# Binding an exposed strand on an AsnC family regulator

An exposed β-strand poses a double chemical problem: its backbone needs hydrogen-bond partners once water is displaced, while its nonpolar side chains need cover. On this target, an AsnC family transcriptional regulator, the strand carries two phenylalanines among basic residues, beside a patch of hydrophobic and charged groups.

Target sequence: MSNQALAERVHTSPPTCLRRVKRLHDAGLIERQVAILNPQRMAEVIGHGLTAIVEITLDRQDTGALEMFEARVADDFSVQQCYRVSPGPDFCLVVHAKDMPDYQAITQRLFTSDANVRNVKAFFSVKRSKFGAELPLR

Starting 64-residue minibinder: PTEEEAEEVRKQILELVKLMMKTKSGKESRRYWAEIQRLAEGYPVLIIIDNFGIEVEVEPKPEN

Structure prediction before any mutation:
Amino acid sequence: MSNQALAERVHTSPPTCLRRVKRLHDAGLIERQVAILNPQRMAEVIGHGLTAIVEITLDRQDTGALEMFEARVADDFSVQQCYRVSPGPDFCLVVHAKDMPDYQAITQRLFTSDANVRNVKAFFSVKRSKFGAELPLR
Amino acid sequence: PTEEEAEEVRKQILELVKLMMKTKSGKESRRYWAEIQRLAEGYPVLIIIDNFGIEVEVEPKPEN
Repeated sequence: MSNQALAERVHTSPPTCLRRVKRLHDAGLIERQVAILNPQRMAEVIGHGLTAIVEITLDRQDTGALEMFEARVADDFSVQQCYRVSPGPDFCLVVHAKDMPDYQAITQRLFTSDANVRNVKAFFSVKRSKFGAELPLR
Repeated sequence: PTEEEAEEVRKQILELVKLMMKTKSGKESRRYWAEIQRLAEGYPVLIIIDNFGIEVEVEPKPEN
């Protein structure tokens, strides 16, 4: 059985699969595509980095203040994730730094410099046991 | 025995975090962090840095 004959029977030809991915992208269902790097192999090249889960508490918590904070962190590559949460802190961030001096610079430019940031509490990740971005469709 | 071992590990990790916070060297910072990760292997470890300081907790290994 040729590859072409098999593909025609199951609706999964290579061109058909490409068209389906393109349709998802054009429909806005794919926000972006990223590679997840192998941390052990990256440590061989650039050394281990620091990942921190950072809880942020603001003094003012109105919608405008929340949106201003979100805009402030949105363009910073060191902030991998930002979640607005409740109750407790106002935000939960995932921050990556290459080392502690880098982490301190990140906190200075994003948090210490912001008069509305009242509290910064960082939990340092000693081991990443699981990492994923897949949607659980079942 | 594991409780005494956990307290010794906690003290070692706390000192390494203090050294990390003081150094201006990225190379030293990565070296200290690698040692923290080595010491933390096999223990439940919590490392928190906030406005009030550094908190390190290390729990004894589960016996069972």

All structures and binding effects described here were computed, and none is an experimental finding.

In the starting model, binder residues 46–51 ran along target residues 118–124, with Ile47 and Ile49 pairing backbone to backbone with the target's Phe124 and Ala122. Two binder helices covered the patch around target Leu50, Met100 and Val126. Each variant was made from, and compared with, the best design so far, called the baseline.

## 1. p.Gly26Arg

As far as binding the target went, p.Gly26Arg was predicted to be detrimental. Glycine, in the binder's second helix, had only grazed target Asp99 and Pro101. Arginine lay against Lys98 and formed a salt bridge with Asp99, but binder Arg30 lost its own bridge there, and binder Met20 left target Leu50. The arginines may have competed for one carboxylate. Glycine stayed.

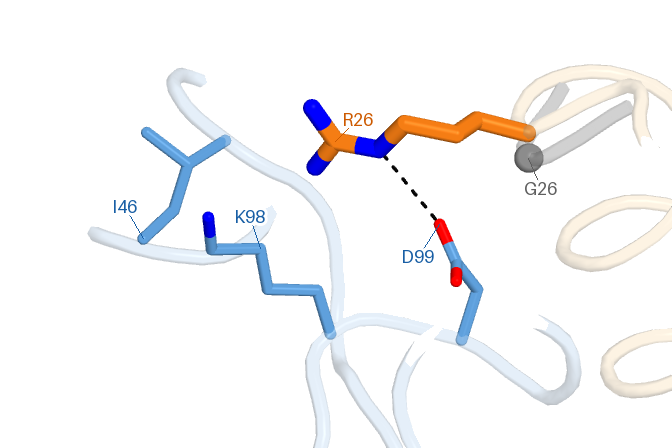
The p.Gly26Arg site, with the old residue gray, the new one orange, and target Ile46, Lys98 and Asp99 blue. In every panel, a dashed line is a polar contact in that particular model; the text goes by what most predictions agree on, which may be fewer bonds.

## 2. p.Leu46Gly

Recognition of the target was expected to improve once p.Leu46Gly was made. The binder's strand leucine had rested on target Phe123, whereas glycine made no lasting contact, so the contacts did not explain the gain. This variant became the baseline.

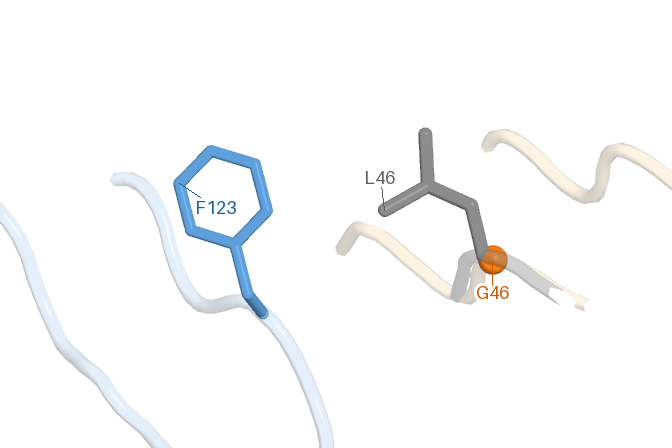
The p.Leu46Gly substitution beside target Phe123.

## 3. p.Gln37Leu

When introduced into this binder, p.Gln37Leu improved modelled binding. Glutamine, in the second helix, had hydrogen-bonded to the backbone of target Val126; leucine instead nestled against Val126 and His48. Binder Trp33 also gained contact with His48 and a hydrogen bond to the target's Gly49 backbone. Nonpolar cover apparently suited this spot better than an amide, and leucine was carried forward.

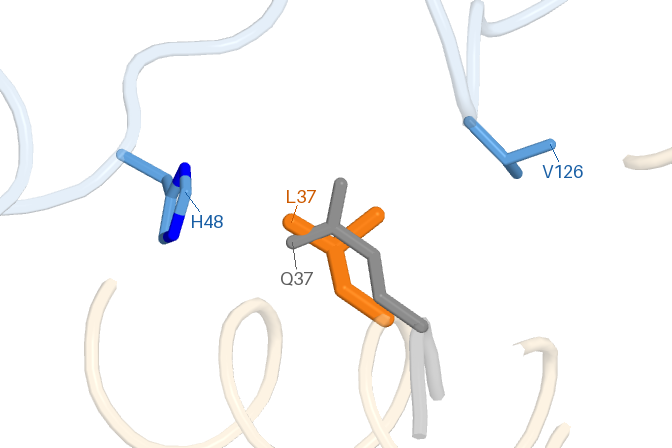
The p.Gln37Leu substitution with target His48 and Val126.

## 4. p.Met20Ile/p.Ile47Phe

Next came p.Met20Ile/p.Ile47Phe, which greatly diminished predicted binding. Binder Met20 had covered target Leu50 and Met100, and binder Ile47 had paired with and leaned on Phe124. The variant could not be placed reliably on the target. Either β-branching in the helix or a bulky ring in the strand might have been responsible, and neither was kept.

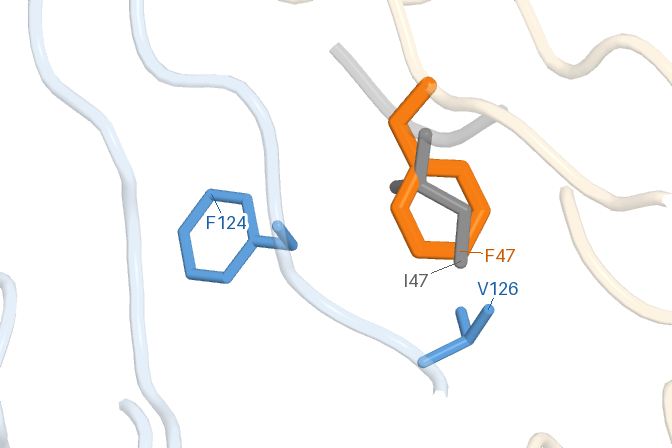
The p.Ile47Phe substitution near target Phe124 and Val126, with the variant superimposed on the baseline's pose.

## 5. p.Gly26Thr/p.Val45Lys

The p.Gly26Thr/p.Val45Lys variant's computed affinity decreased sharply. Both binder positions had been peripheral, Gly26 brushing target Asp99 and Pro101, and Val45 brushing Val126. With no dependable model of the new complex, the loss could not be assigned to either substitution. The baseline stood.

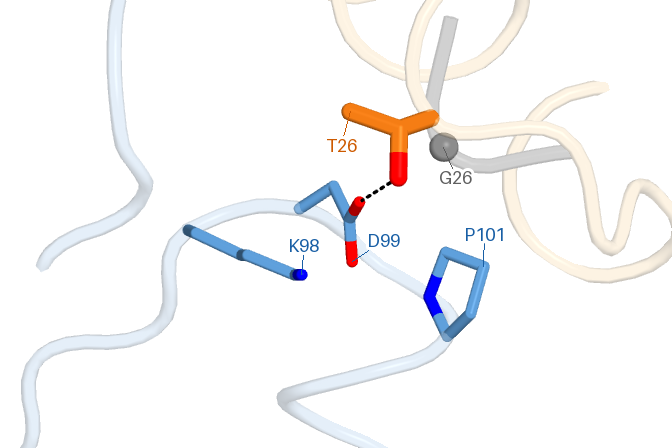
The p.Gly26Thr substitution with target Lys98, Asp99 and Pro101.

## 6. p.Pro44Asn/p.Ile48Val

With p.Pro44Asn/p.Ile48Val, the modelled association improved. Binder residue 44 had no persistent target contact before or after, and Val48 met target Lys121 and Phe123 as isoleucine had. Removing proline may have relaxed the strand, or valine may have fitted better, but the contacts favored neither explanation. Both substitutions entered the baseline.

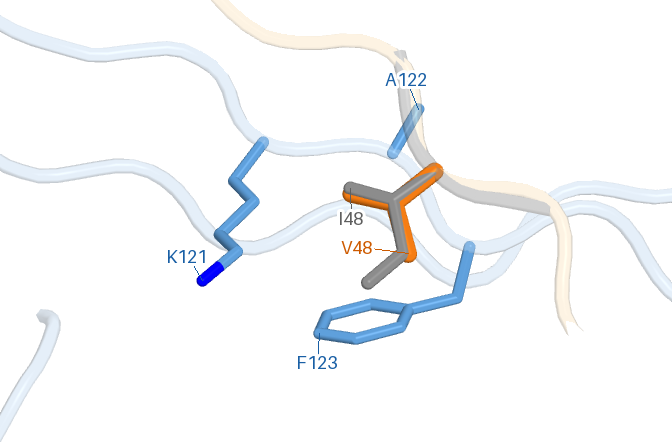
The p.Ile48Val substitution opposite target Lys121, Ala122 and Phe123.

## 7. p.Met21Thr/p.Lys24Ile

For predicted binding, p.Met21Thr/p.Lys24Ile was roughly neutral. Threonine, in the binder's first helix, preserved methionine's contact with target Met100 and its backbone hydrogen bond to Gln104. Binder loop residue 24 still only skimmed target Pro101, giving isoleucine little to bury. The pair was not adopted.

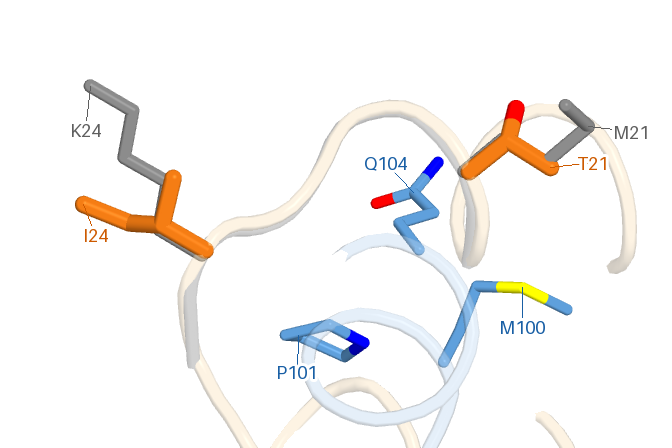
The p.Met21Thr/p.Lys24Ile pair with target Met100, Pro101 and Gln104.

## 8. p.Arg30Gln

Recognition was expected to continue largely unaltered after p.Arg30Gln. The salt bridge to target Asp99 gave way to hydrogen bonds with the backbone of target Ile46 and Lys98, which may have compensated. Binder Trp33 lost its His48 contact and Gly49 hydrogen bond, suggesting that neither was essential. Arginine remained in the baseline.

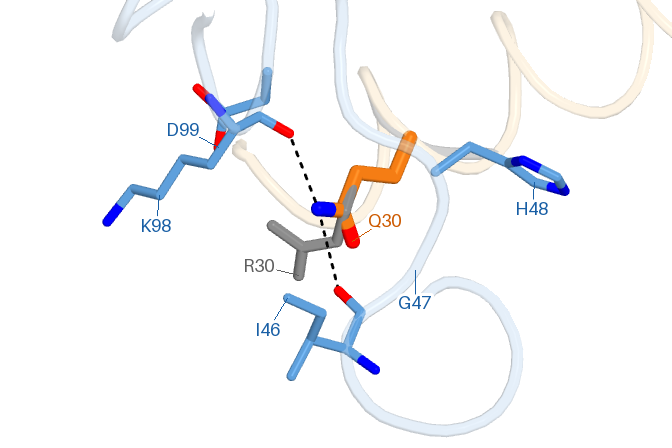
The p.Arg30Gln substitution among target Ile46, Gly47, His48, Lys98 and Asp99.

## 9. p.Leu37Ala

Introduced into the baseline, p.Leu37Ala impaired computed binding. Alanine lost leucine's hold on target His48 and Val126, and binder Trp33 again let go of His48 and Gly49. Binder Ile47 picked up a contact with Val126, evidently too little to compensate. Position 37 seemed to need reach as well as hydrophobicity, and leucine stayed.

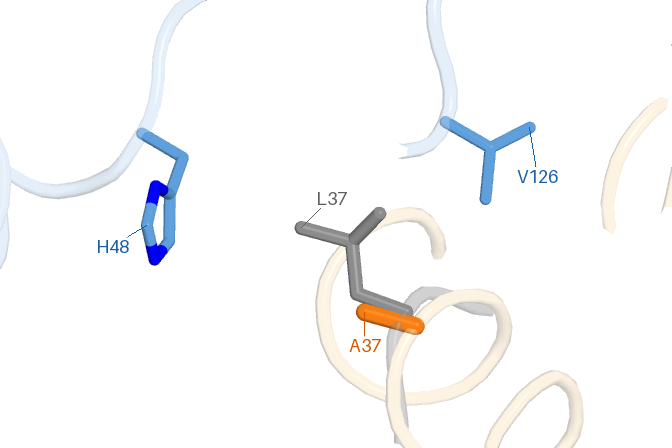
The p.Leu37Ala substitution facing target His48 and Val126.

## 10. p.Val48Pro

Here p.Val48Pro was examined, and predicted binding was severely diminished. Proline kept the contact with target Phe123 but lost Lys121. Binder Asn51 also lost its bond to the Val120 backbone, and binder Met20 its contact with Leu50. Lacking an amide hydrogen and constrained by its ring, proline probably distorted the strand between the two pairing residues. It was discarded.

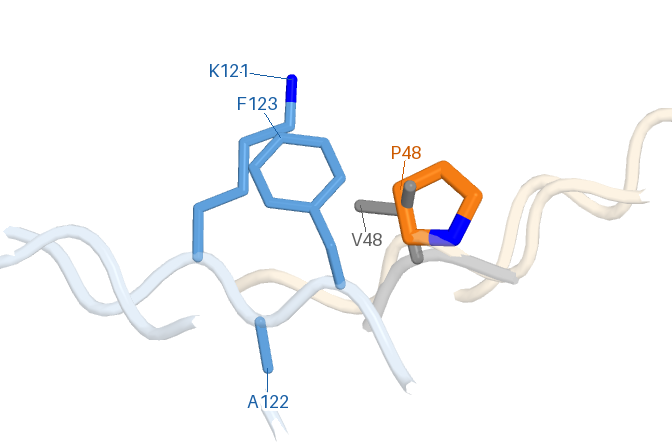
The p.Val48Pro substitution alongside target Lys121, Ala122 and Phe123.

## 11. p.Asn51Pro

The p.Asn51Pro variant's predicted affinity decreased. In the loop after the binder's strand, asparagine had hydrogen-bonded to target Asn119 and to the backbone of Arg118 and Val120. Proline still touched Asn119 but made none of these bonds. The cost could have reflected that complete loss, a stiffened loop, or both. Asparagine was retained.

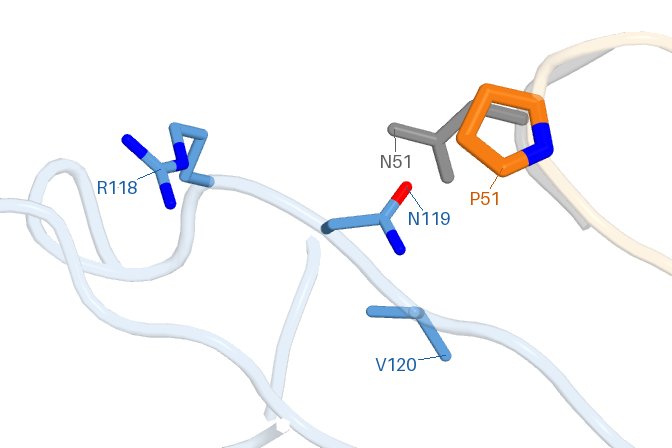
The p.Asn51Pro substitution with target Arg118, Asn119 and Val120.

## 12. p.Ala34Gly

With p.Ala34Gly, the modelled association seemed to hold. Neither residue engaged the target consistently from this position in the binder's second helix. Glycine generally destabilizes helices, but no clear penalty appeared here. The baseline was unchanged.

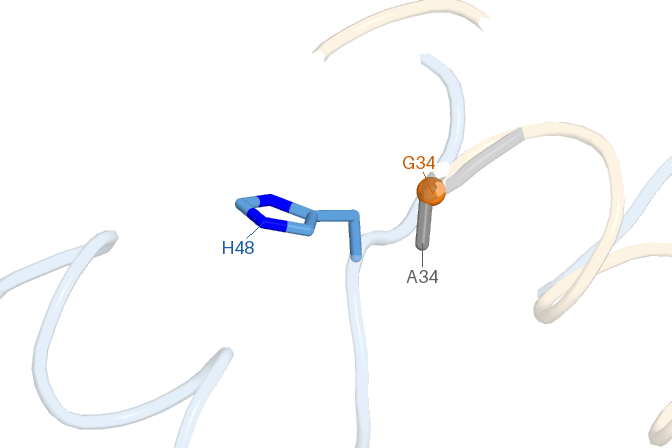
The p.Ala34Gly substitution shown with target His48.

## 13. p.Asn51Asp

In terms of computed binding, p.Asn51Asp was about neutral. Aspartate kept a hydrogen bond to target Asn119, but lost the packing there and the bonds to the Arg118 and Val120 backbone; binder Trp33 also lost its bond to Gly49. Those backbone bonds thus looked dispensable, and proline's penalty more likely arose from rigidity or the missing Asn119 bond. Aspartate was not carried forward.

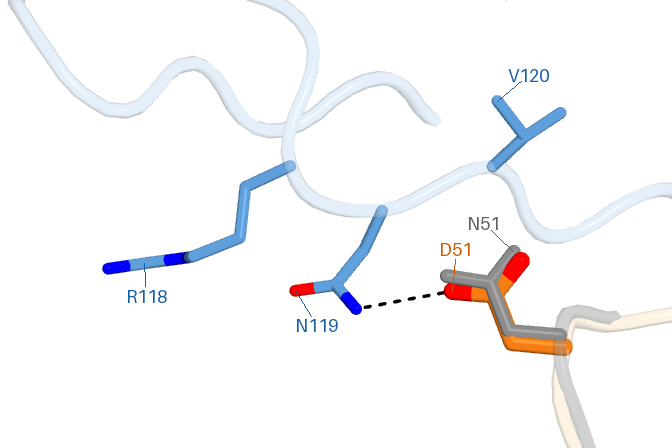
The p.Asn51Asp substitution beside target Arg118, Asn119 and Val120.

## 14. p.Val45Tyr

Recognition was expected to deteriorate markedly with p.Val45Tyr. Tyrosine pressed against target Val126, which valine had scarcely reached, while binder Leu37 lost its contact with that residue and binder Trp33 its bond to Gly49. The ring may have intruded on a surface that leucine served better. Valine stayed.

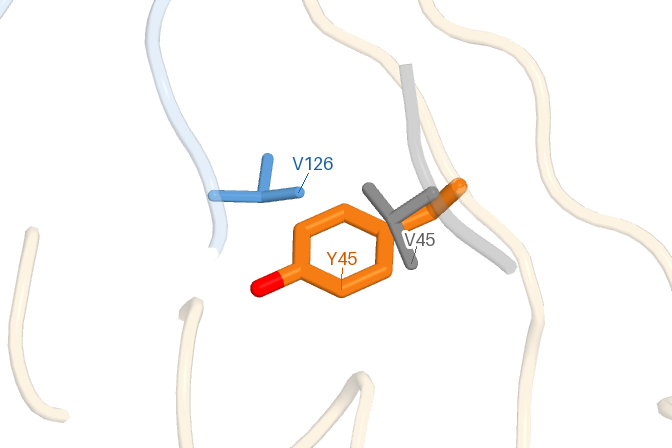
The p.Val45Tyr substitution next to target Val126.

## 15. p.Arg30Asp

When placed in this binder, p.Arg30Asp had little effect on predicted binding. The charge reversal removed the bridge to target Asp99, but aspartate settled against target Gly47 and hydrogen-bonded to His48, including its backbone. Binder Trp33 lost its Gly49 bond. Position 30 apparently had alternative polar partners within reach. The baseline kept arginine.

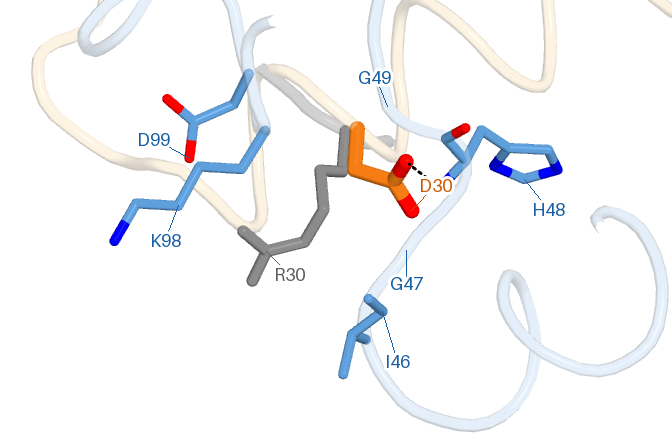
The p.Arg30Asp substitution with target Ile46, Gly47, His48, Gly49, Lys98 and Asp99.

## 16. p.Met21Gln

The next substitution, p.Met21Gln, left modelled binding essentially unaffected. Glutamine gave up the contact with target Met100 but preserved the backbone hydrogen bond to Gln104. Hydrophobic contact from this position therefore appeared to contribute little. Methionine was retained.

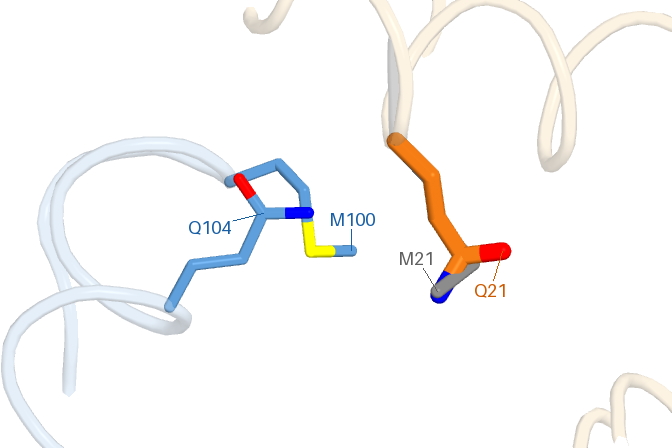
The p.Met21Gln substitution near target Met100 and Gln104.

## 17. p.Val45Arg

The p.Val45Arg variant's computed affinity fell steeply. Arginine made fuller contact with target Val126 than valine had, while binder Met20 lost target Leu50. Repulsion from target Lys127 was conceivable, but could not explain the similar result with tyrosine. A need for a compact, strand-favoring residue fitted both, as well as the double variant containing Lys45. Arginine was rejected.

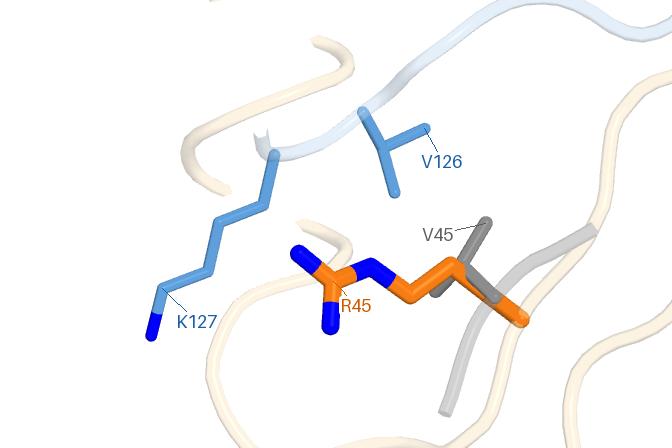
The p.Val45Arg substitution with target Val126 and Lys127.

## What this target wants from a binder

The best design was variant 6, carrying p.Gln37Leu/p.Pro44Asn/p.Leu46Gly/p.Ile48Val. It was predicted to bind far better than the starting design, with a confidently modelled interface.

Final sequence: PTEEEAEEVRKQILELVKLMMKTKSGKESRRYWAEILRLAEGYNVGIVIDNFGIEVEVEPKPEN

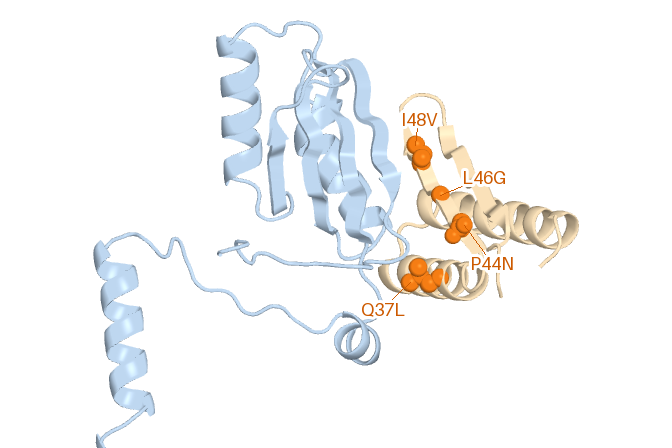
The final complex, with the target pale blue, the binder pale orange, and side chains that differ from the start as orange spheres.

The predictions favored a binder strand whose Ile47 and Ile49 paired with target Phe124 and Ala122, with a β-branched residue at 48 against Lys121 and Phe123. They preferred compact valine at binder position 45, glycine over leucine at 46, and asparagine or aspartate at 51 to hydrogen-bond with target Asn119. Asn44 and Val48 were favored only as a pair.

On the binder's helices, Met20, Trp33 and Leu37 covered target His48, Leu50, Met100 and Val126, while binder Ser29 hydrogen-bonded to the Met100 backbone. Of these positions, only 37 was varied alone, and leucine outperformed both glutamine and alanine. Position 21 tolerated polar replacements, and position 30 accepted positive, neutral or negative polar side chains.

The predictions argued against proline at binder positions 48 and 51, long or bulky residues at 45, arginine at 26, and the combination of Ile20 with Phe47. They also suggested caution in reaching for a target residue that was already engaged: the added contacts from Arg26 and Tyr45 each came with the loss of an existing one and weaker predicted binding.